# Fitting a minibinder to the surface of a bacterial lactonase

How can a small helical protein grip a surface where charged side chains, aromatic rings and exposed backbone lie side by side? Each calls for a different partner, and covering a polar group without satisfying it carries a cost. That is the problem posed by this site on a bacterial N-acyl homoserine lactonase.

Target sequence: MTQVTKMWPLLTGSYSYDKSISTFNLGRGQRIDAPILAYLIETRNGRILYDVGCDHGKISDPVASAHFYKPEVFEYGAPVMEESQRLPKHLARLGLTPKDVDIIFLGHLHFDHAGGLKELRRCGCGAEIHVQQEELEVAKSGADGAVFADDLLDDAGSPLQFKLQKGEYSLLPGVHAIASPGHTVAHMSMLIELPKGQPVLLAGDAADLQENLDHEIAPGTLWQGREQEAISSIRKLKTLAKKTGAQIWPNHDMAFYRSLPVFPEAYQ

Starting binder, 78 residues: MRILTQDEVIDLRYRMMRNGGKIEEEEAKKFLAFFQHFGAKDPIQVYESVVPHLEASDNPFKQAYAKALRRIVELLRQ

Folding the sequences together gives this model.
Amino acid sequence: MTQVTKMWPLLTGSYSYDKSISTFNLGRGQRIDAPILAYLIETRNGRILYDVGCDHGKISDPVASAHFYKPEVFEYGAPVMEESQRLPKHLARLGLTPKDVDIIFLGHLHFDHAGGLKELRRCGCGAEIHVQQEELEVAKSGADGAVFADDLLDDAGSPLQFKLQKGEYSLLPGVHAIASPGHTVAHMSMLIELPKGQPVLLAGDAADLQENLDHEIAPGTLWQGREQEAISSIRKLKTLAKKTGAQIWPNHDMAFYRSLPVFPEAYQ
Amino acid sequence: MRILTQDEVIDLRYRMMRNGGKIEEEEAKKFLAFFQHFGAKDPIQVYESVVPHLEASDNPFKQAYAKALRRIVELLRQ
């Protein structure tokens, strides 16, 4: 029934910040080191990337980094991203190029999730880019400072074309977009039915840490202060996981990430 | 009126954050026009909805940005 054959978490960088950014009103003064993840899902009928990490050029070029990661907004500076953590490098380790990706699915448009779009297009990726219509509308308004408008443009400065979605849908048999708003206006998680193991429910930034799931703690970064909506989304993901037998994967939990198979071993 | 570049919009936002949320009418027009050109349907409505939450933050740059967005609404809704 499921078209999915394999999946991989891809470490595209890391970010050190105050824990209260991940846990609403908790952990102020505690520094954590969080992975920045994208996920490659291989199916019989195509390859899907869930999120695409940061723009390496905005981090690695000191002038660009100073311009985009100004300390007045980015108190903790820019993420760390090595050349080897670029998505084309990860794909190459699997014998692939960006041209081999058919769908890019963005859970939301923050800088650490949408940043790789420009490079992927530059490298010939022709994938459909799926995003919720409301995510794009808020991003285009300029109201969400964690969105870099430049990440939504090609190298010529023209807007990228997006396949706009409204609500939940199935991307392919066994791959389902799940609404989990609160962190952002229309944030989307993903349920993946594996051929052999338990299903995987990628929480995205609905839950940064295992702690957010265990204790139903909202993200510290919330759209319009919508704490209760974010908590409801966590509860929805947990109910869905119980119903389907899925394991929920928190998105910015370094201990959880280190518990997974070592790349390039796939999760099946 | 010339549409600002991306870099000019980023720099204008930073200026608003650093000067306590002050913005003159011509700059407010240019800021809003960039996002309308980018294809946003109703940025003013979005600004109105987020301003109270930014004002409630204990981050002084978020508070300044809210003040700037409020000023843009005041200048351009007229």
């Amino acid at each position: 029934m499921t078209q999915v054959t394999k999946m991989w978490p891809l470490l595209t960088g890391s970010y050190s910040y105050d824990k209260s950014i991940s846990t609403f009103n908790l952990g102020r003064g505690q520094r954590i080191d969080a992975p920045i993840l994208a996920y490659l899902i291989e199916t019989r009928n195509g390859r899907i990337l869930y999120d695409v990490g940061c723009d390496h050029g905005k981090i690695s070029d000191p002038v660009a980094s100073a311009h985009f990661y100004k300390p007045e907004v980015f108190e903790y500076g820019a993420p760390v991203m090595e050349e080897s953590q670029r998505l084309p490098k990860h794909l190459a380790r699997l014998g692939l190029t960006p041209k081999d990706v058919d769908i890019i699915f963005l859970g939301h448009l923050h800088f650490d999730h949408a940043g790789g779009l420009k490079e992927l297009r530059r490298c010939g990726c022709g994938a459909e880019i799926h995003v919720q219509q409301e995510e794009l509308e808020v991003a285009k308004s300029g109201a969400d400072g964690a969105v870099f408008a430049d990440d939504l443009l090609d190298d010529a400065g023209s807007p990228l074309q997006f396949k706009l979605q409204k609500g939940e849908y199935s991307l392919l048999p066994g791959v389902h977009a799940i609404a989990s708003p609160g962190h952002t206006v229309a944030h989307m998680s993903m349920l993946i039915e594996l051929p052999k193991g338990q299903p995987v429910l990628l929480a995205g930034d609905a839950a940064d840490l295992q702690e957010n799931l265990d204790h139903e703690i909202a993200p510290g970064t919330l759209w319009q202060g919508r704490e209760q909506e974010a908590i409801s989304s966590i509860r929805k993901l947990k109910t869905l996981a119980k119903k389907t037998g899925a394991q929920i994967w928190p998105n910015h939990d370094m201990a959880f990430y280190r518990s997974l198979p070592v790349f390039p071993e796939a999760y099946q | 009126m010339r549409i600002l570049t991306q870099d000019e919009v980023i720099d204008l936002r930073y200026r608003m954050m650093r000067n306590g949320g002050k913005i003159e009418e011509e700059e407010a027009k240019k800021f809003l026009a960039f996002f309308q050109h980018f294809g946003a349907k109703d940025p003013i409505q979005v600004y109105e909805s987020v301003v109270p939450h930014l004002e409630a933050s204990d981050n002084p740059f978020k508070q300044a940005y809210a003040k700037a967005l409020r000023r843009i609404v005041e200048l351009l809704r007229q």

All structures here are computed, and each reported change in binding is a structure prediction model's judgment of the interface, not a measurement. Every design adds mutations to the best binder so far, the incumbent, and is compared with it. The mutations come in groups, so their individual effects can only be inferred.

## Helix 2 and its neighbors

The first design changes isoleucine 10 to valine, phenylalanine 38 to methionine and alanine 40 to isoleucine. Ile10 rests against target His67 and Phe68, Phe38 against target Lys140, Ala149, Leu152, Leu153 and Pro159, and Ala40 against that same lysine. The combination is predicted to be very harmful, and the model cannot place the binder reliably. Valine may reach too little of its patch, while isoleucine may crowd the loop.

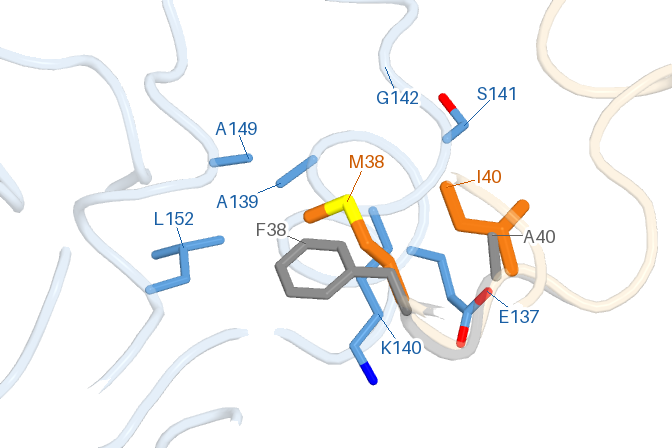
Phenylalanine 38 to methionine and alanine 40 to isoleucine, overlaid on the earlier pose near target Lys140 and Leu152, with old side chains gray, new ones orange and target residues blue. Only one of the repeated predictions is pictured each time, with dashes for its possible hydrogen bonds; a bond that most other predictions lack is treated as absent in the text.

Next come phenylalanine 38 to leucine, at the same largely nonpolar patch, and valine 50 to histidine, where the valine touches target Trp223 and Gln224. This pair is predicted to be very helpful and becomes the incumbent. Leu38 touches only target Lys140 and Leu153 but gains a backbone hydrogen bond to the lysine. His50 lies against target Ala143 and Trp223, and binder Phe34 now reaches target Ala149. Binder Asp11 loses its salt bridge to target Lys70, and binder His53 its hydrogen bond to target Gln224. A more compact residue at 38 may let the helix settle better, though histidine could equally deserve the credit.

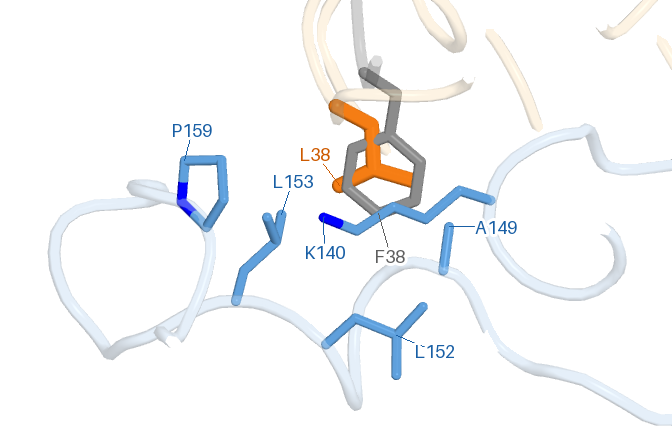
Phenylalanine 38 to leucine, beside target Lys140, Ala149 and Leu153.

Lysine 41 to tyrosine and serine 49 to alanine alter a backbone hydrogen bond donor or acceptor apiece: Lys41 bonds to target Glu137, and Ser49 to target Gln224, which it also holds through its side chain. The change is predicted to be strongly harmful. Tyr41 makes no lasting contact, and Ala49 keeps only the backbone bond. The two interactions lost in the previous design return, but apparently cannot make up for the missing bonds.

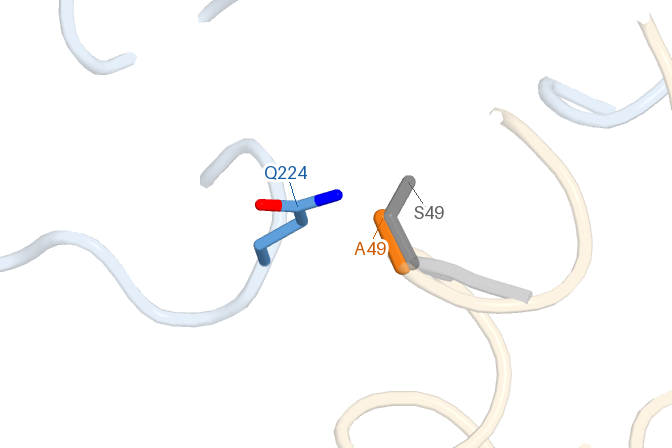
Serine 49 to alanine, next to target Gln224.

Phenylalanine 35 to aspartate is paired with lysine 41 to histidine. Phe35 covers target Lys140, Ser141 and Gly142, while Lys41 holds target Glu137. The result is predicted to be very harmful, with no dependable binding arrangement. A nearby lysine might seem to invite aspartate, but exchanging a broad ring for a short charged group probably sacrifices too much surface.

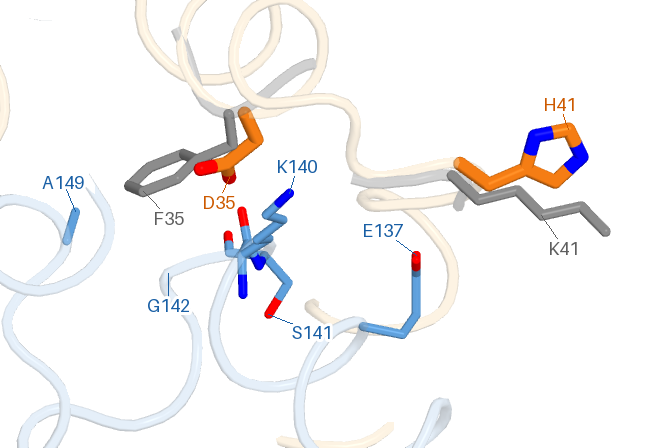
Phenylalanine 35 to aspartate and lysine 41 to histidine, superposed on the earlier pose by target Glu137, Lys140 and Ser141.

Aspartate 11 to methionine and alanine 40 to lysine replace a residue that now only grazes target His67 and one that touches target Lys140. Together they are predicted to be severely harmful, leaving the binder's position uncertain. The new lysine would put positive charge beside the target's own, and may simply be too large.

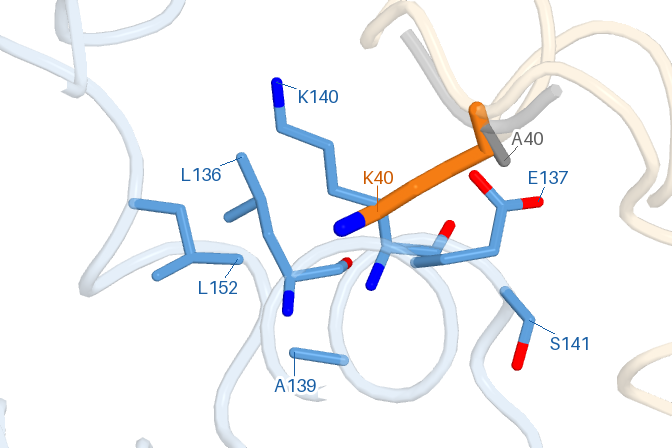
Alanine 40 to lysine, laid onto the earlier pose near target Glu137 and Lys140.

## Helix 1 and the loop after helix 2

Isoleucine 10 to tyrosine and phenylalanine 61 to glutamate change the contacts with target His67 and Phe68 and with target Glu72, respectively. This design is predicted to be very harmful, and no convincing complex emerges. Tyrosine may overfill the space at 10, and the new glutamate would face a like charge.

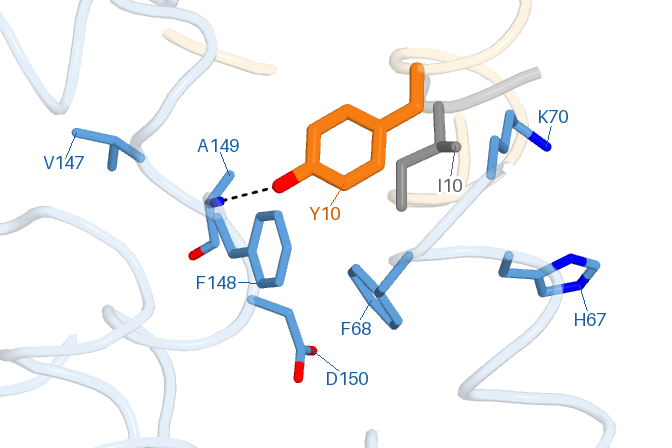
Isoleucine 10 to tyrosine, near target His67 and Phe68.

Alanine 40 to phenylalanine and aspartate 42 to tyrosine put rings in the loop, where Ala40 meets target Lys140 and Asp42 brushes target Glu137. The pair is predicted to be strongly harmful. Phe40 spreads over target Glu137, Lys140 and Ser141, and Tyr42 touches the glutamate and makes a backbone hydrogen bond to it. However, binder Pro43 and Val46 both leave target Ser141. The added bulk seems to lift the start of helix 3, so local gains need not improve the whole fit.

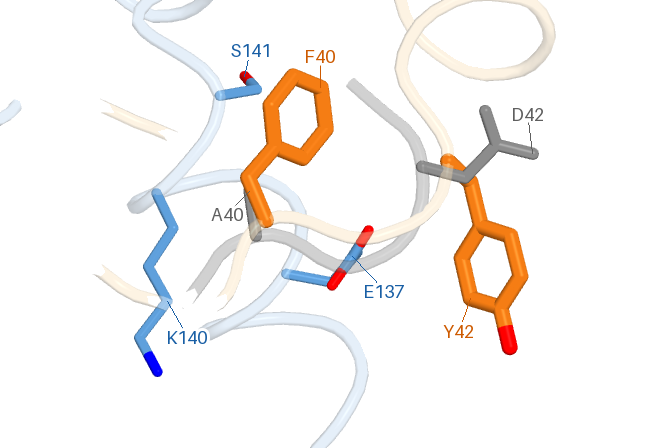
Alanine 40 to phenylalanine and aspartate 42 to tyrosine, with target Glu137, Lys140 and Ser141.

The next mutations are aspartate 7 to serine, arginine 18 to lysine and leucine 38 to tyrosine. Asp7 hydrogen bonds to target His67, Arg18 forms a salt bridge with target Glu72, and Leu38 meets target Lys140 and Leu153. The trio is predicted to be very harmful, and the model finds no trustworthy placement. Serine and lysine may be poorer partners for those polar groups, and tyrosine restores a large ring at 38.

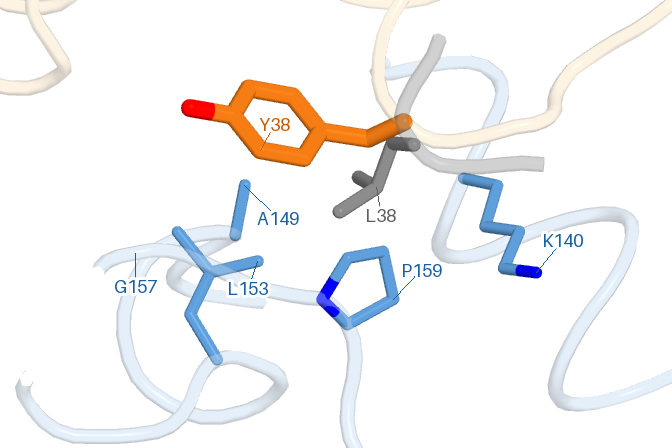
Leucine 38 to tyrosine, near target Lys140, Leu153 and Pro159.

Alanine 40 to lysine, beside target Lys140, returns with tyrosine 47 to phenylalanine. Tyr47 touches target Ser141 and Ala143 and hydrogen bonds to the serine's backbone. Again the change is predicted to be severely harmful, with the docking unresolved. Phenylalanine lacks the hydroxyl for that bond, although Lys40 alone might explain the loss.

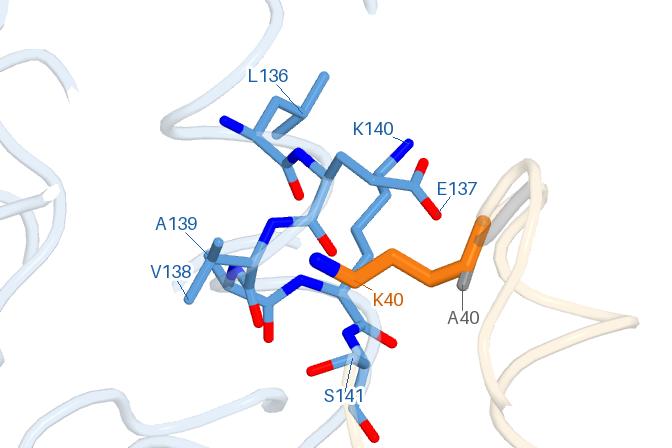
Alanine 40 to lysine, overlaid on the earlier pose alongside target Lys140 and Ser141.

Phenylalanine 35 to leucine, alanine 40 to valine and asparagine 59 to histidine affect two residues around target Lys140 and one that skims target Glu72. The set is predicted to be very harmful and yields no reliable complex. Greasiness may not suffice here: leucine lacks the flat face of Phe35, and even valine may crowd position 40.

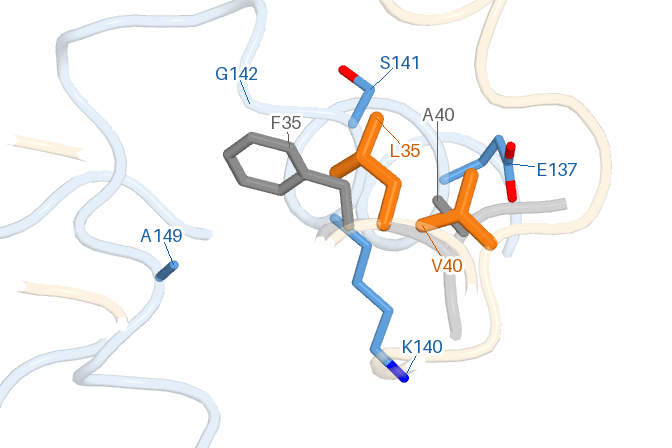
Phenylalanine 35 to leucine and alanine 40 to valine, placed on the earlier pose near target Lys140, Ser141 and Gly142.

## The faces of helices 1 and 3

Isoleucine 10 to leucine, tyrosine 47 to tryptophan and histidine 53 to tyrosine alter residues facing target His67 and Phe68, Ser141 and Ala143, and Gln224, in that order. This design is predicted to be helpful and takes over as the incumbent. Leu10 and Tyr53 keep their predecessors' partners. Trp47 gives up some surface contact but preserves the hydrogen bond to the backbone of target Ser141, presumably through its ring NH. Binder Asn59 gains a bond to the backbone of target Glu72. The fit may be subtly better, but no single mutation can claim the gain.

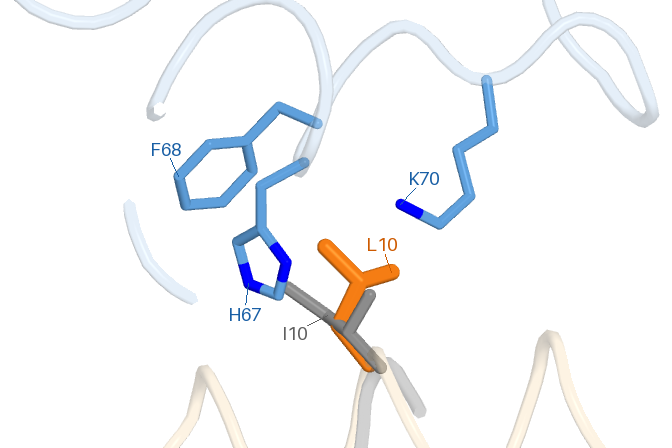
Isoleucine 10 to leucine, against target His67 and Phe68.

Leucine 10 to valine, arginine 18 to asparagine and tyrosine 65 to asparagine shorten three side chains. The originals touch target His67 and Phe68, pair with target Glu72, and hydrogen bond to the backbone of target Gly142, respectively. The outcome is predicted to be strongly harmful. Val10 loses target Phe68, neither asparagine holds a contact, and binder Met17 leaves target Val73. The replacements probably cannot span the gap.

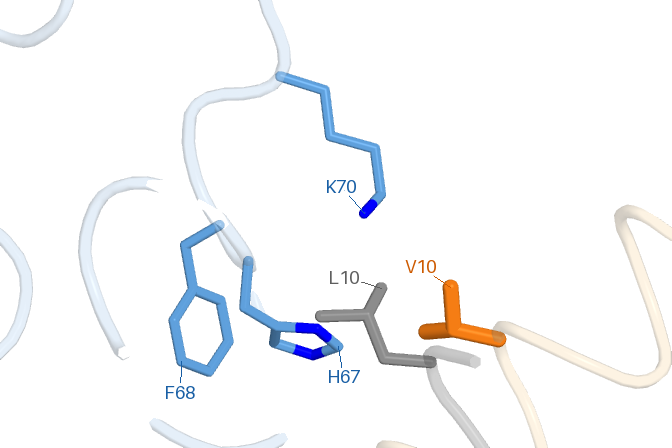
Leucine 10 to valine, facing target His67 and Phe68.

Arginine 18 to tyrosine, glycine 39 to aspartate and histidine 50 to isoleucine follow. Arg18 pairs with target Glu72, and Gly39 just reaches target Lys140. His50 touches target Ala143 and Trp223 and, in this incumbent, hydrogen bonds to target Gln224. The group is predicted to be very harmful. Tyr18 offers a neutral hydrogen bond in place of the salt bridge, Ile50 keeps only the nonpolar contacts, and Asp39 hardly engages. Binder Ser49 and Tyr53 gain bonds to target Gln224, but these seem not to offset the losses. Replacing glycine may also strain the loop.

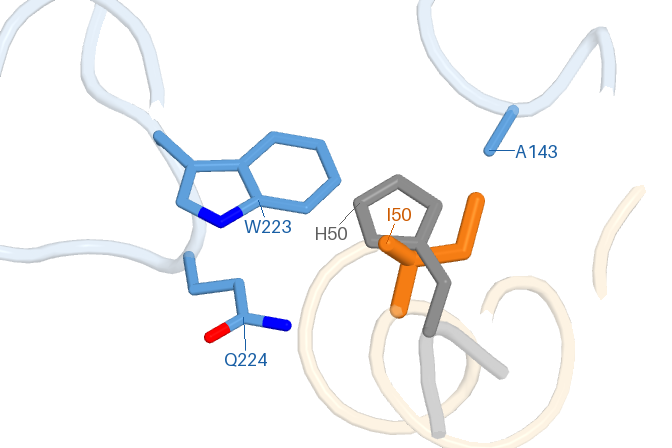
Histidine 50 to isoleucine, with target Ala143, Trp223 and Gln224.

Tyrosine 14 to aspartate and tyrosine 53 to alanine remove two rings. Tyr14 lies across target Lys70, Glu72 and Val73 and bonds to the backbone of target Phe68, while Tyr53 leans on target Gln224. Their replacement is predicted to be severely harmful, and the binder has no well-defined position. Lost surface is a likely cause, perhaps compounded by an acid near target Glu72.

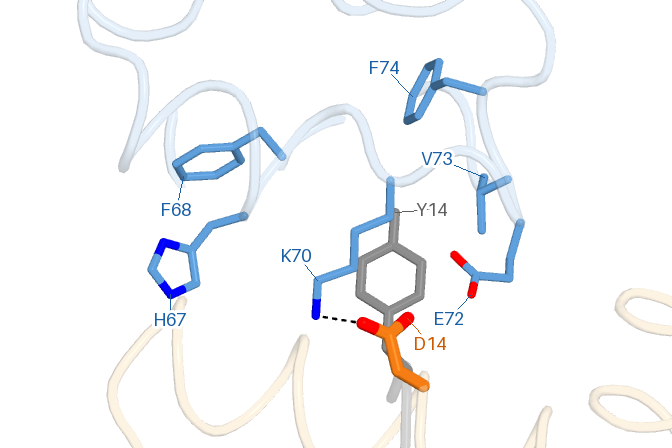
Tyrosine 14 to aspartate, near target Phe68, Lys70, Glu72 and Val73.

Leucine 10 to glutamate, aspartate 11 to glutamate and tyrosine 53 to glutamate change both residues by target His67 and the ring on target Gln224. This is predicted to be very harmful. The binder docks differently, with Glu10 against target Arg122 and the other two glutamates unengaged. Burying charge against the target's His67 and Phe68 rings probably disfavors the original arrangement.

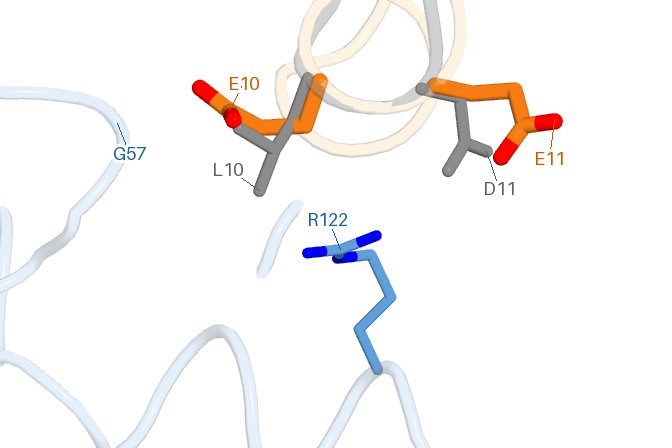
Leucine 10 to glutamate and aspartate 11 to glutamate, with the old binder laid onto the new pose near target Gly57 and Arg122.

## The rim and the contacts around target Ser141

Histidine 37 to asparagine changes a residue that grazes target Gly157 and Pro159. It comes with valine 73 to isoleucine, in binder helix 4, which has no persistent target contact. The pair is predicted to be helpful and becomes the incumbent. Asn37 only brushes target Pro159, Ile73 stays out of contact, and binder Asn59 loses its hydrogen bond. These contacts do not explain the improvement.

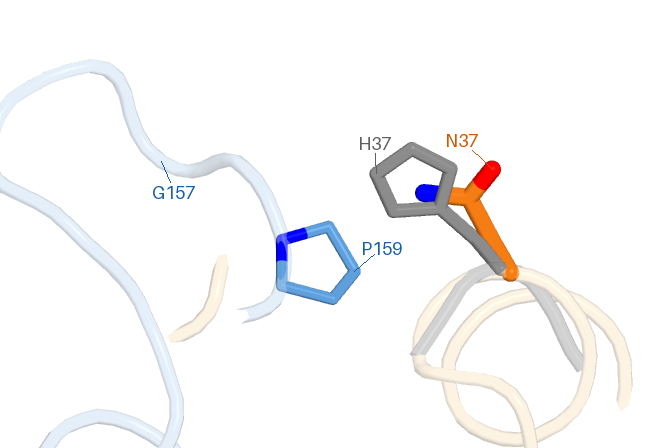
Histidine 37 to asparagine, near target Gly157 and Pro159.

Phenylalanine 35 to glutamate and valine 46 to tyrosine replace two residues touching target Ser141, with Phe35 also covering target Gly142. The design is predicted to be strongly harmful, and the model cannot settle on a complex. Glutamate probably covers this backbone poorly, and tyrosine may not fit where valine does.

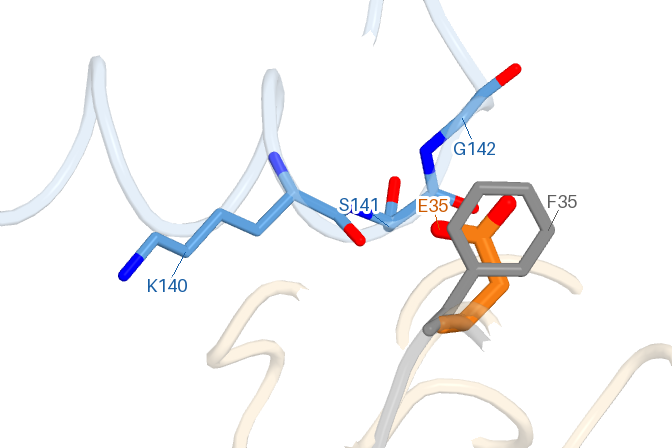
Phenylalanine 35 to glutamate, superposed on the earlier pose by target Lys140, Ser141 and Gly142.

## The interface as a whole

The best design carries Leu10, Asn37, Leu38, Trp47, His50, Tyr53 and Ile73. Its modelled interface is confident and is predicted to be far better than the starting one.

Its sequence: MRILTQDEVLDLRYRMMRNGGKIEEEEAKKFLAFFQNLGAKDPIQVWESHVPYLEASDNPFKQAYAKALRRIIELLRQ

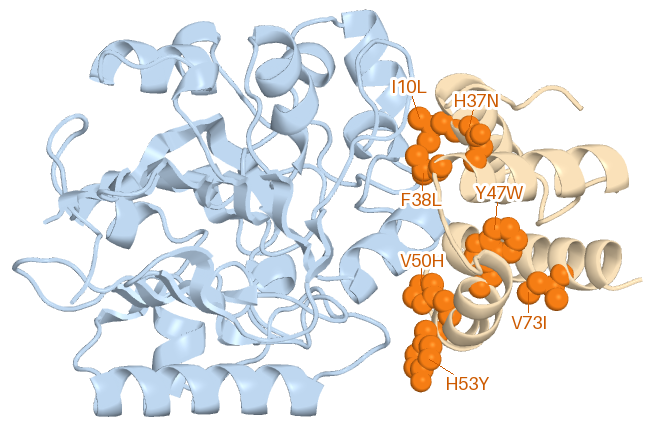
The final complex, with the target pale blue, the binder pale orange and side chains that differ from the start as orange spheres.

Along binder helix 1, the predictions favor leucine or isoleucine at 10 against target His67 and Phe68, supported by Asp7. They also favor keeping the ring of Tyr14 across the adjoining target loop and the charge of Arg18 opposite target Glu72.

Around target Lys140 to Gly142, they favor phenylalanine at binder position 35, leucine at 38 and a small alanine at 40. Binder Lys41 holds target Glu137, while Trp47 and Tyr65 supply aromatic hydrogen bond donors to exposed backbone. Near target Trp223 and Gln224, the preferred binder residues are Ser49, His50 and Tyr53, which combine polar groups with ring surface.

The predictions argue against enlarging binder residue 40, shortening side chains that bridge to the target, and putting acids in place of nonpolar or aromatic contacts. Each of these preferences rests on mutations tried in combination.